The binder in this exercise covers a patch of short strands and flanking loops on a DUF2190 family protein from Mailhella. The strands expose leucine and isoleucine side chains, while the loops add polar and acidic groups. The binder is a nanobody, numbered sequentially along its chain, as is the target. All structures here are computed, and each effect on binding is a judgment drawn from a predicted interface, not a measurement.

Target sequence: MQNKIQGTHLVIYAPSSTPVKGGDLVKLGDSFYGVAVNDLAVNETGIVDTDGVFELPKATGAVTQGAPLYVGSDGKVTATATDKAYCGRAFAAAGGSDATVKVMLNFGVDPSAYNAG

Starting nanobody: QVQLVESGGGSVQAGGSLRLSCAASGSGLSILLMGWYRQAPGKQRELVAAIDDYGTTEYADFVKGRFTISRDNAKNTVYLQMNSLKPEDTAVYYCKADARSLYDYHKYYKYWGQGTQVTVSS

Folding the sequences together gives this model.
Amino acid sequence: MQNKIQGTHLVIYAPSSTPVKGGDLVKLGDSFYGVAVNDLAVNETGIVDTDGVFELPKATGAVTQGAPLYVGSDGKVTATATDKAYCGRAFAAAGGSDATVKVMLNFGVDPSAYNAG
Amino acid sequence: QVQLVESGGGSVQAGGSLRLSCAASGSGLSILLMGWYRQAPGKQRELVAAIDDYGTTEYADFVKGRFTISRDNAKNTVYLQMNSLKPEDTAVYYCKADARSLYDYHKYYKYWGQGTQVTVSS
């Protein structure tokens, strides 16, 4: 029995207030992100990719391979979980001053959610 | 390259119906998402309806069940059946296609048609 609706992780999205460039990380929901595949004008419906390894802007700080990653208020990816939404896991290590990190987007579980309480 | 050819526009009395068609031609690309947008004079272009290659549809709130988008993947053609037309539906209707390269799956392209006029008289 197959109940698979589609074989892709491409999601329909339209920016509401600020245009989006191809390659931008966009928030789709609580701890759910995508990367725009093309430029999108405000209210233009297009495609966002929610699965794969993406090279994204990183906040200062070293990241080890497999580290849980979060999105800060500046839109940059960090290993620091406090008050930030989970976005996936580090595909590879990144040095403290590296401008980017390779993110396995939406992969795994947020380990900071286990320690709530 | 993809080329989009719209047809089916025209003038109709309020309450009438029109069916828009948009045929996509080209090679080397997979067409992932097709849709209809409209632009009235002095207004911004707005989504009317979109349909992906699996048949998943999205409609703007103002459609309220009056329009139906459909797609014939064998002909690479998208249709917009517009029923219960109102004077506020008067606009140029544009077809859009979002495509992915068959040769480099990291490459995505957007294509727009030239538009077809829809005029609804009261």

At the outset, the nanobody's L32 and L33 in CDR1 lie on the target's strands, and Y54 in CDR2 rests on a loop. Framework residues Y37 and L47 meet target T45, while K96 and K110 in CDR3 form salt bridges with target E44. Every edit is to the nanobody, and each round is compared with the baseline, the best design so far.

Round 1 makes L33->E, Y54->I and R100->S. L33 sits against target I12, G46 and I47, Y54 lies on target Q6 and T8, and R100 in CDR3 grazes target L10. The set is predicted to impair binding severely, and the variant cannot be placed reliably. Burying a charged glutamate among nonpolar groups is a plausible cause, though the other edits may contribute.

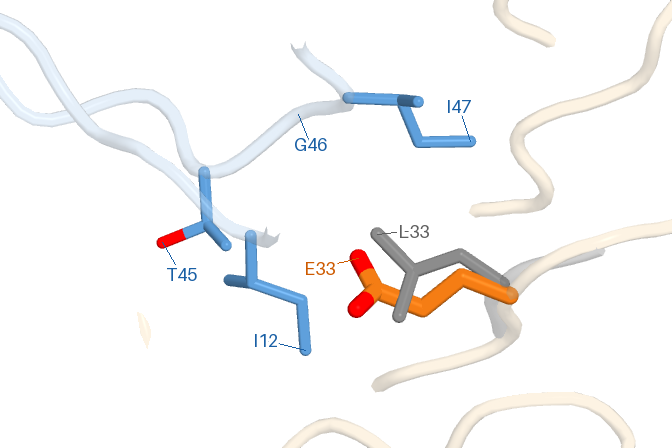
L33->E by target I12, G46 and I47, with the old side chain gray, the new one orange and target residues blue. The close-ups each come from a single predicted structure, whose polar contacts are dashed; a bond that most other predictions lack is treated as absent in the text.

Round 2 tries D98->Y and Y109->D in CDR3, where D98 contacts target I47 and Y109 brushes target N38. Predicted affinity is much lower, with no dependable binding geometry. Tyrosine may be too bulky at 98, and the new aspartate brings negative charge toward an acidic loop.

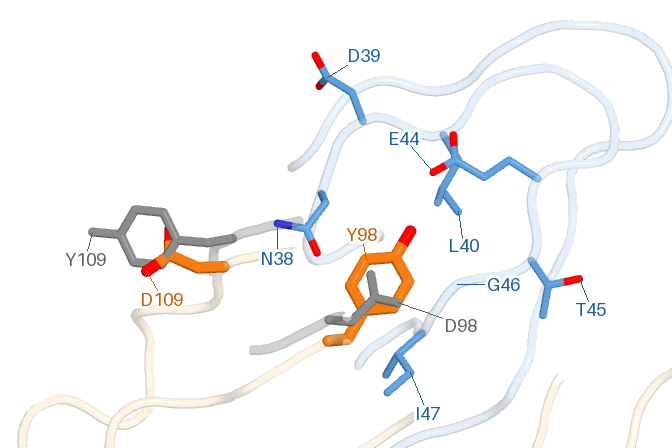
D98->Y and Y109->D near target N38, E44 and I47.

Round 3 combines L33->K, Y108->N and K110->R. L33 lies on the target's strands. Y108 rests on target V37 and makes a backbone hydrogen bond to target N38. K110 touches that same asparagine, hydrogen-bonds to the backbone of target D39 and pairs with target E44. The modelled interaction gets far weaker, and its arrangement is uncertain. Arginine keeps the charge at 110, so the likelier costs are a charge at 33 and the loss of the ring at 108.

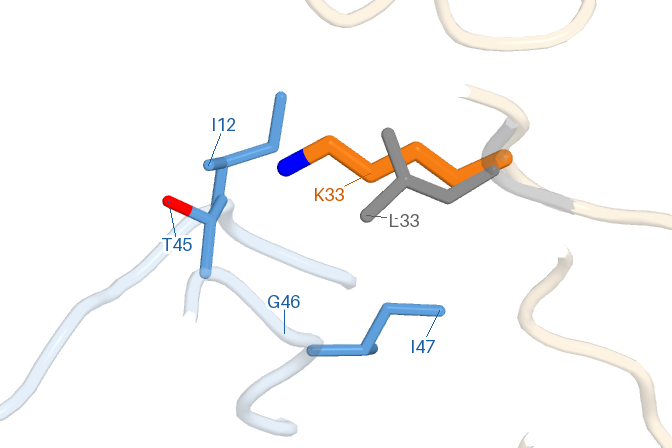
L33->K beside target I12, G46 and I47.

Round 4 brings K96->S, Y108->W and K110->S. Both lysines pair with target E44, K96 also bonds to the backbone of target T45, and Y108 covers target V37. These edits are expected to hurt greatly, and no trustworthy complex emerges. Serine is short and uncharged, so losing both salt bridges could explain this, whatever the tryptophan does.

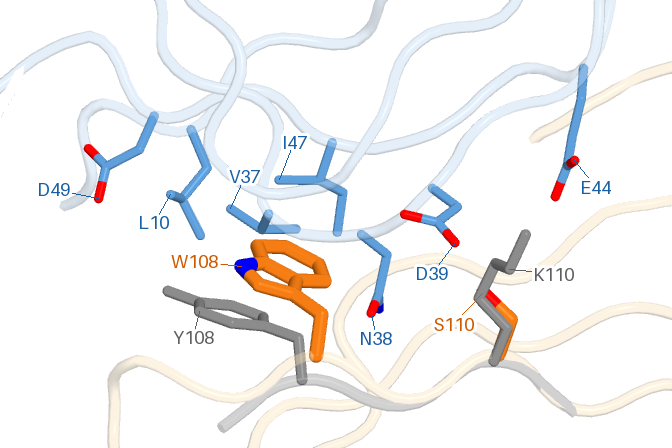
Y108->W and K110->S around target V37, N38, D39 and E44.

In round 5 the edits are L29->S, Y54->E and R100->G. L29 in CDR1 has no lasting target contact, Y54 covers target Q6 and T8, and R100 just reaches target L10. Predicted affinity is lower, and the binder's position is unresolved. Glutamate may be a poor substitute for a flat ring, and glycine could loosen CDR3.

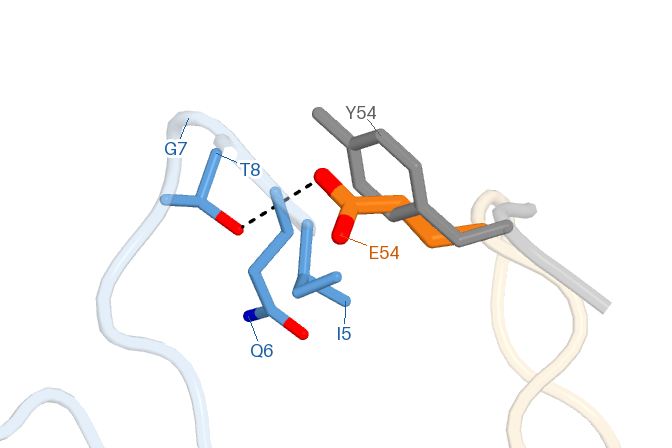
Y54->E next to target Q6 and T8.

Round 6 changes two CDR2 acids, D52->L and E58->V. D52 skims target Q6, and E58 skims target I12 and T45. The pair is predicted to improve binding, and it enters the baseline. Both new side chains press against target I12. Nonpolar groups probably suit this isoleucine better than carboxylates, which are costly to strip of water, but the round cannot divide the credit.

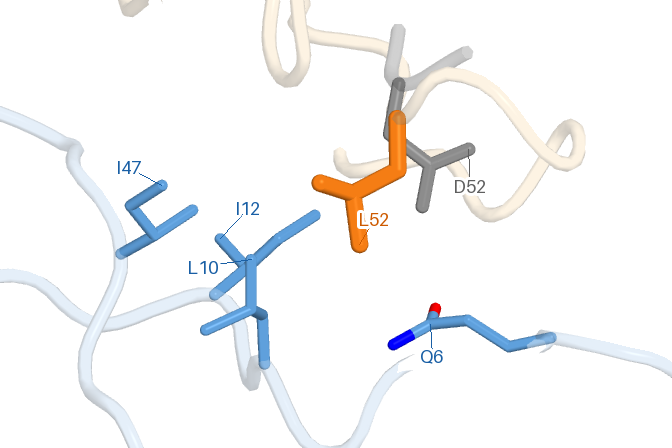
D52->L among target Q6, L10, I12 and I47.

Round 7 tests L33->I and D53->Y. L33 lies across target I12, G46 and I47, whereas D53 in CDR2 has no regular partner. The modelled interaction gets weaker, without a well-defined placement. Isoleucine branches closer to the backbone than leucine and tyrosine adds bulk, but there are no contacts to show which matters.

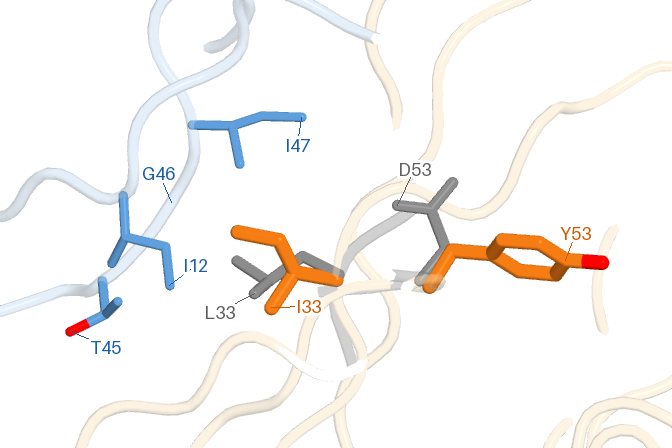
L33->I and D53->Y, with target I12, G46 and I47.

Round 8 repeats L33->I and D53->Y and adds L52->I, at a residue resting on target I12. Predicted binding is about unchanged, so the baseline stays. I33 and I52 keep the leucines' contacts, Y53 brushes target Q6, and Y37 gains packing against target E44. Meanwhile, the binder's L47, Y54 and V58 lose contact with target T45, Q6 and I12, respectively. Only position 52 differs from round 7, which suggests that isoleucine fits better than leucine there, at least in this combination.

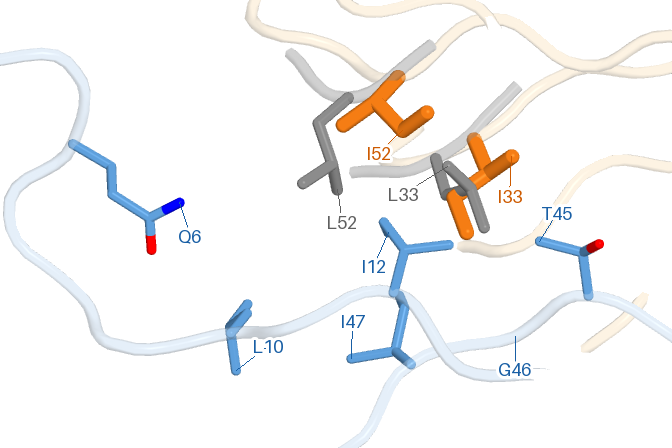
L33->I and L52->I against target I12, G46 and I47.

Round 9 makes S30->R, L32->I and L52->I. S30 in CDR1 has no stable contact, L32 now lies on target L10 and I47, and L52 meets target I12. This set is expected to help, and all three edits are carried forward. I52 reaches target V11 as well as I12, I32 keeps the same partners, and R30 finds none. The binder's T56 also settles on target I12, and the backbone bond from Y108 to target N38 is regained. A closer fit over the strands is the likely reason.

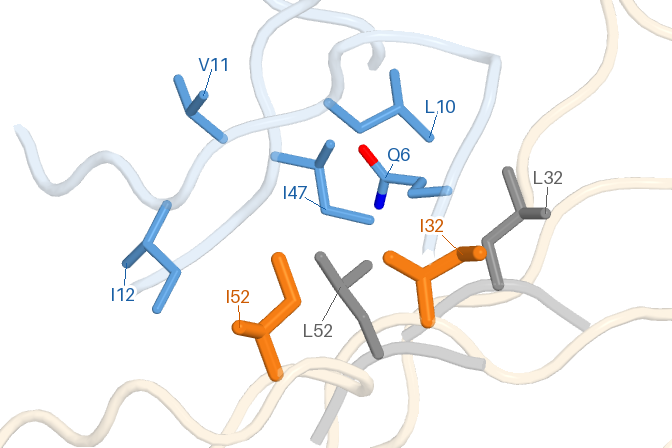
L52->I and L32->I over target L10, V11, I12 and I47.

Round 10 pairs K96->Y with R100->L. K96 engages target E44 and the backbone of target T45, while R100 now grazes target T8. Predicted affinity falls sharply, and the docking becomes unreliable. Tyrosine cannot replace the salt bridge and may crowd the site, echoing the loss of this lysine in round 4.

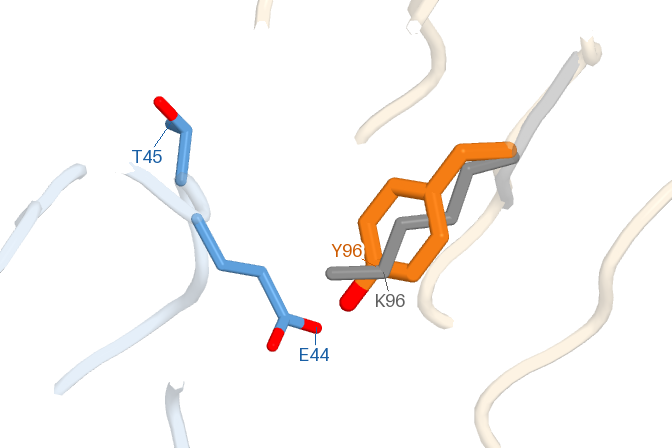
K96->Y facing target E44 and T45.

Round 11 applies R30->D, L33->I and D98->Y. R30 has no consistent partner, L33 spans target I12 and T45 through I47, and D98 lightly touches that latter stretch. The edits are predicted to impair binding badly, leaving no credible arrangement. D98->Y is shared with round 2, which strengthens the suspicion that a large ring does not fit here.

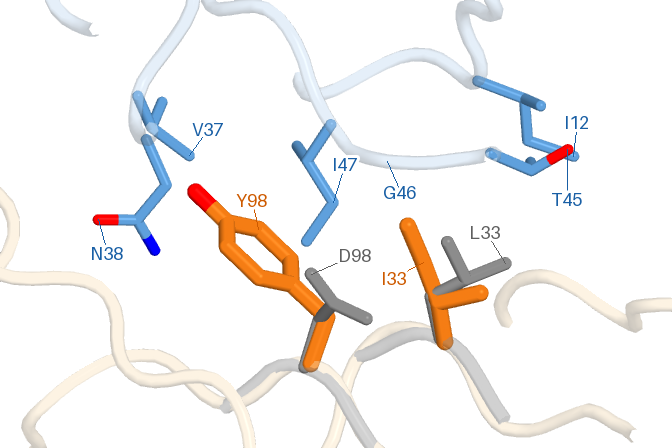
L33->I and D98->Y near target I12, V37 and I47.

Round 12 introduces R30->S, L33->F and I52->V. R30 makes no firm contact, L33 covers target I12 and T45 through I47, and I52 sits on target V11 and I12. The modelled interaction gets weaker. The binder shifts, leaving F33 on target I47 alone and V52 on target L10, I12 and I47. D53 and T56 gain hydrogen bonds to target T8 and Q6, respectively, but T56 leaves target I12, and Y54 loses both its packing on target Q6 and a bond to the backbone of target L10. A larger residue at 33 and a smaller one at 52 may together upset the fit.

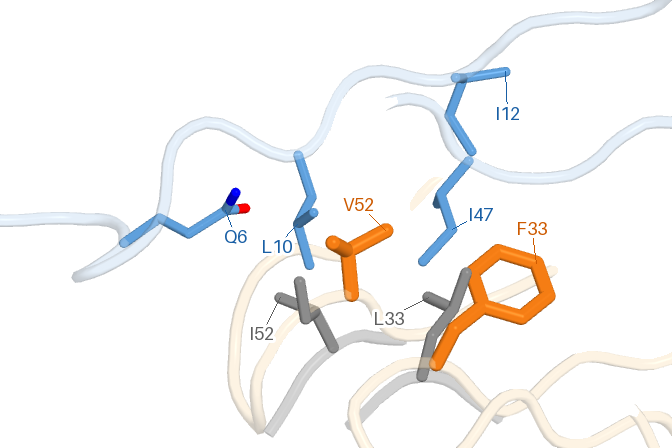
L33->F and I52->V with target Q6, L10, I12 and I47.

Round 13 consists of R30->V, L33->D and D53->Y. Of the old residues, only L33 holds a steady contact, on the target's strands and T45. Predicted affinity is far lower, and no clear binding mode remains. As in rounds 1 and 3, a charge at 33 probably clashes with its nonpolar surroundings.

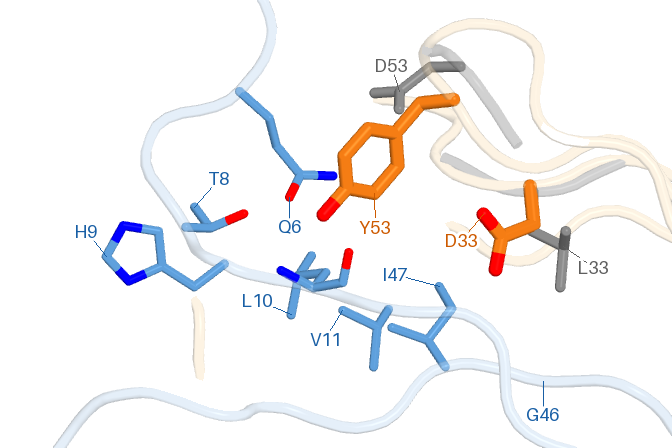
L33->D and D53->Y near target Q6, L10 and I47.

Round 14 tries D53->S, R100->K and Y109->R. D53 has no fixed partner, and R100 and Y109 only skim target T8 and N38. The combination is expected to hurt. Neither S53 nor K100 holds a contact, R109 still brushes target N38, and the neighboring Y108 loses its backbone bond to that residue. These peripheral positions may help shape CDR3.

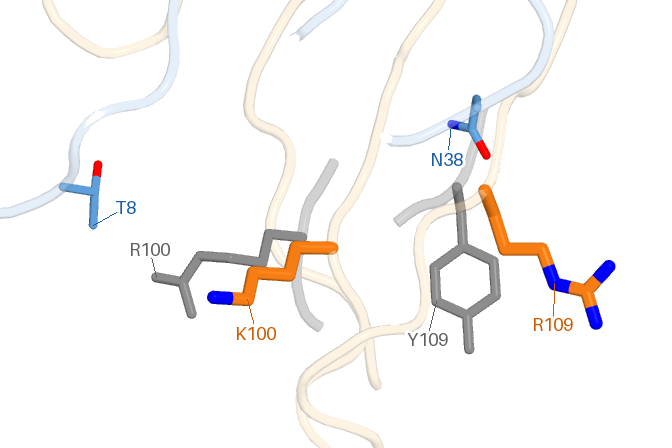
Y109->R and R100->K, with target N38 and T8.

Round 15 makes I52->G and R100->Y, replacing a residue seated on target V11 and I12 and one at the edge of target T8. The modelled interaction weakens drastically, and the binder's placement is in doubt. Glycine has no side chain and would be expected to leave a gap over the strand, though the tyrosine may also cost something.

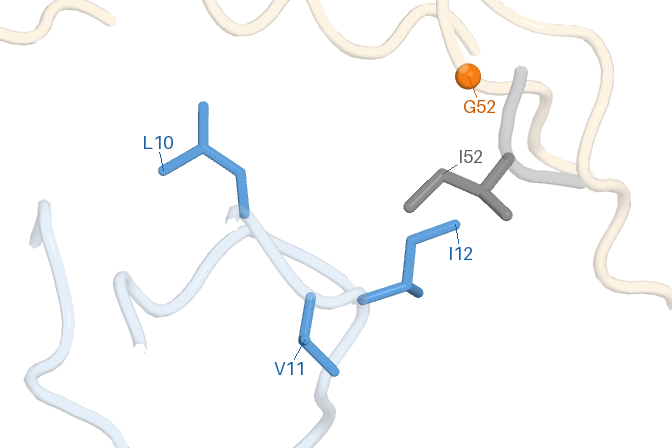
I52->G above target L10, V11 and I12.

Round 16 uses R100->I and Y109->H, at residues in light contact with target T8 and N38. Predicted affinity is much lower. I100 gains packing on target L10, H109 stays near target N38, and D53 bonds to target Q6. However, Y54 loses its hydrogen bond to the backbone of target L10, and Y108 loses its bond to target N38. Those losses may outweigh the gains, although they do not fully explain so large a drop.

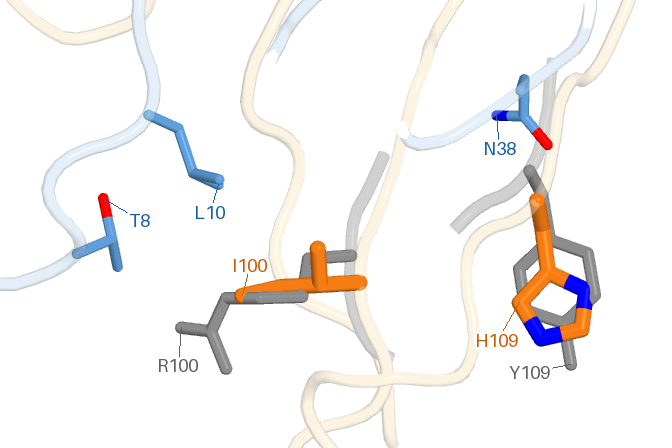
R100->I and Y109->H beside target T8, L10 and N38.

Round 17 combines L29->F, L33->I and T56->Q. L29 has no persistent contact, L33 lies on target I12 and T45 through I47, and T56 touches target I12. The modelled interaction gets stronger, and this becomes the baseline. F29 finds no partner, I33 keeps all its contacts except target T45, and Q56 stays on target I12. Y37 adds a hydrogen bond to target T45, V58 packs against that threonine, and D53 bonds to target Q6. Y54 loses its bond to target L10, and K96 loses packing on target E44 but keeps the salt bridge. A small resettling of the interface may be responsible. Given its earlier results, L33->I cannot be credited alone.

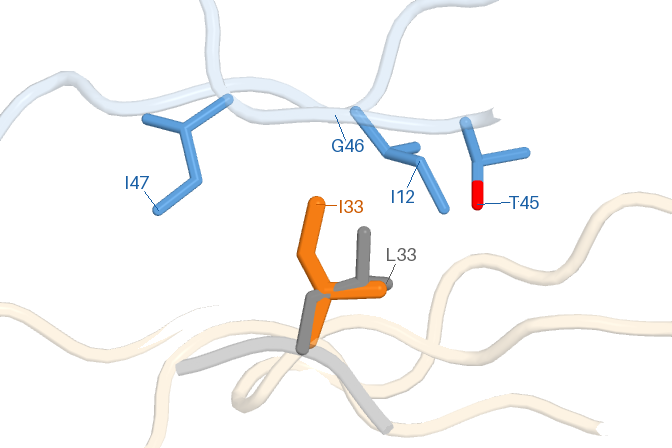
L33->I against target I12, G46 and I47.

Round 18 tests I32->V and A50->H. I32 bridges target L10 and I47, and A50 in CDR2 sits against target T45. The pair is expected to hurt substantially, and the prediction settles on no reliable complex. Histidine may overfill a space suited to alanine, while valine offers less nonpolar surface than isoleucine.

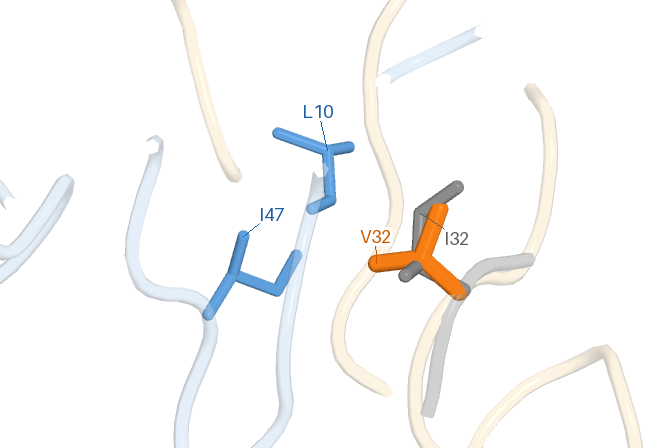
I32->V by target L10 and I47.

Round 19 makes I32->N, Y54->S and Y108->T. I32 contacts target L10 and I47, Y54 rests on target Q6, and Y108 covers target V37 and I47 while bonding to target N38. Predicted affinity drops steeply, with no convincing orientation. Three packing side chains become small polar ones at once, which probably removes too much contact surface.

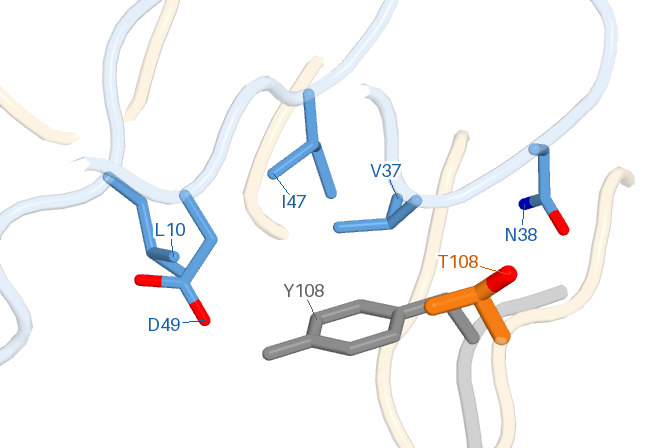
Y108->T near target V37, N38 and I47.

The best design overall comes from round 17. Relative to the start, it carries L29->F, S30->R, L32->I, L33->I, D52->I, T56->Q and E58->V. Its interface is confidently modelled, and its predicted binding is far stronger.

Final nanobody: QVQLVESGGGSVQAGGSLRLSCAASGSGFRIIIMGWYRQAPGKQRELVAAIIDYGQTVYADFVKGRFTISRDNAKNTVYLQMNSLKPEDTAVYYCKADARSLYDYHKYYKYWGQGTQVTVSS

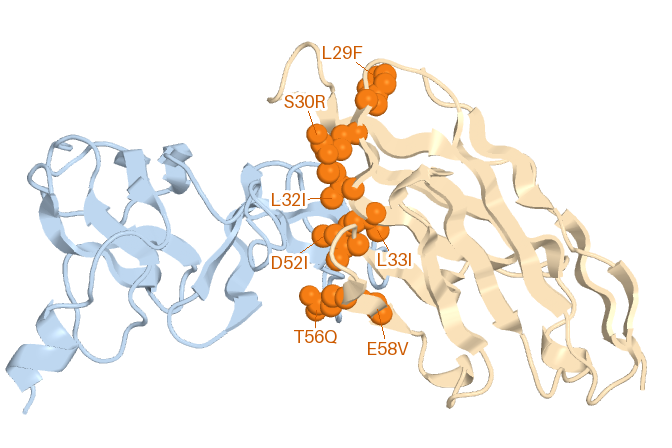
The final complex, with the target pale blue, the binder pale orange and side chains that differ from the start as orange spheres.

The predictions favor a binder that covers target L10, V11, I12 and I47 with medium-sized aliphatic side chains: leucine or isoleucine at 32 and 33, isoleucine at 52 and valine at 58. Around that core, they favor keeping K96 and K110 paired with target E44, Y37 hydrogen-bonded to target T45, and tyrosines at 54 and 108 lying on target Q6 and V37. They disfavor charge at 33, acids at 52 and 58, glycine at 52, and bulky rings at 33, 50, 96 or 98. Every variant that replaces R100 or Y109 also has lower predicted affinity, so even light contacts deserve care. Because the edits come in groups, these preferences are inferences from combinations, and the effect of any one substitution may depend on its neighbors.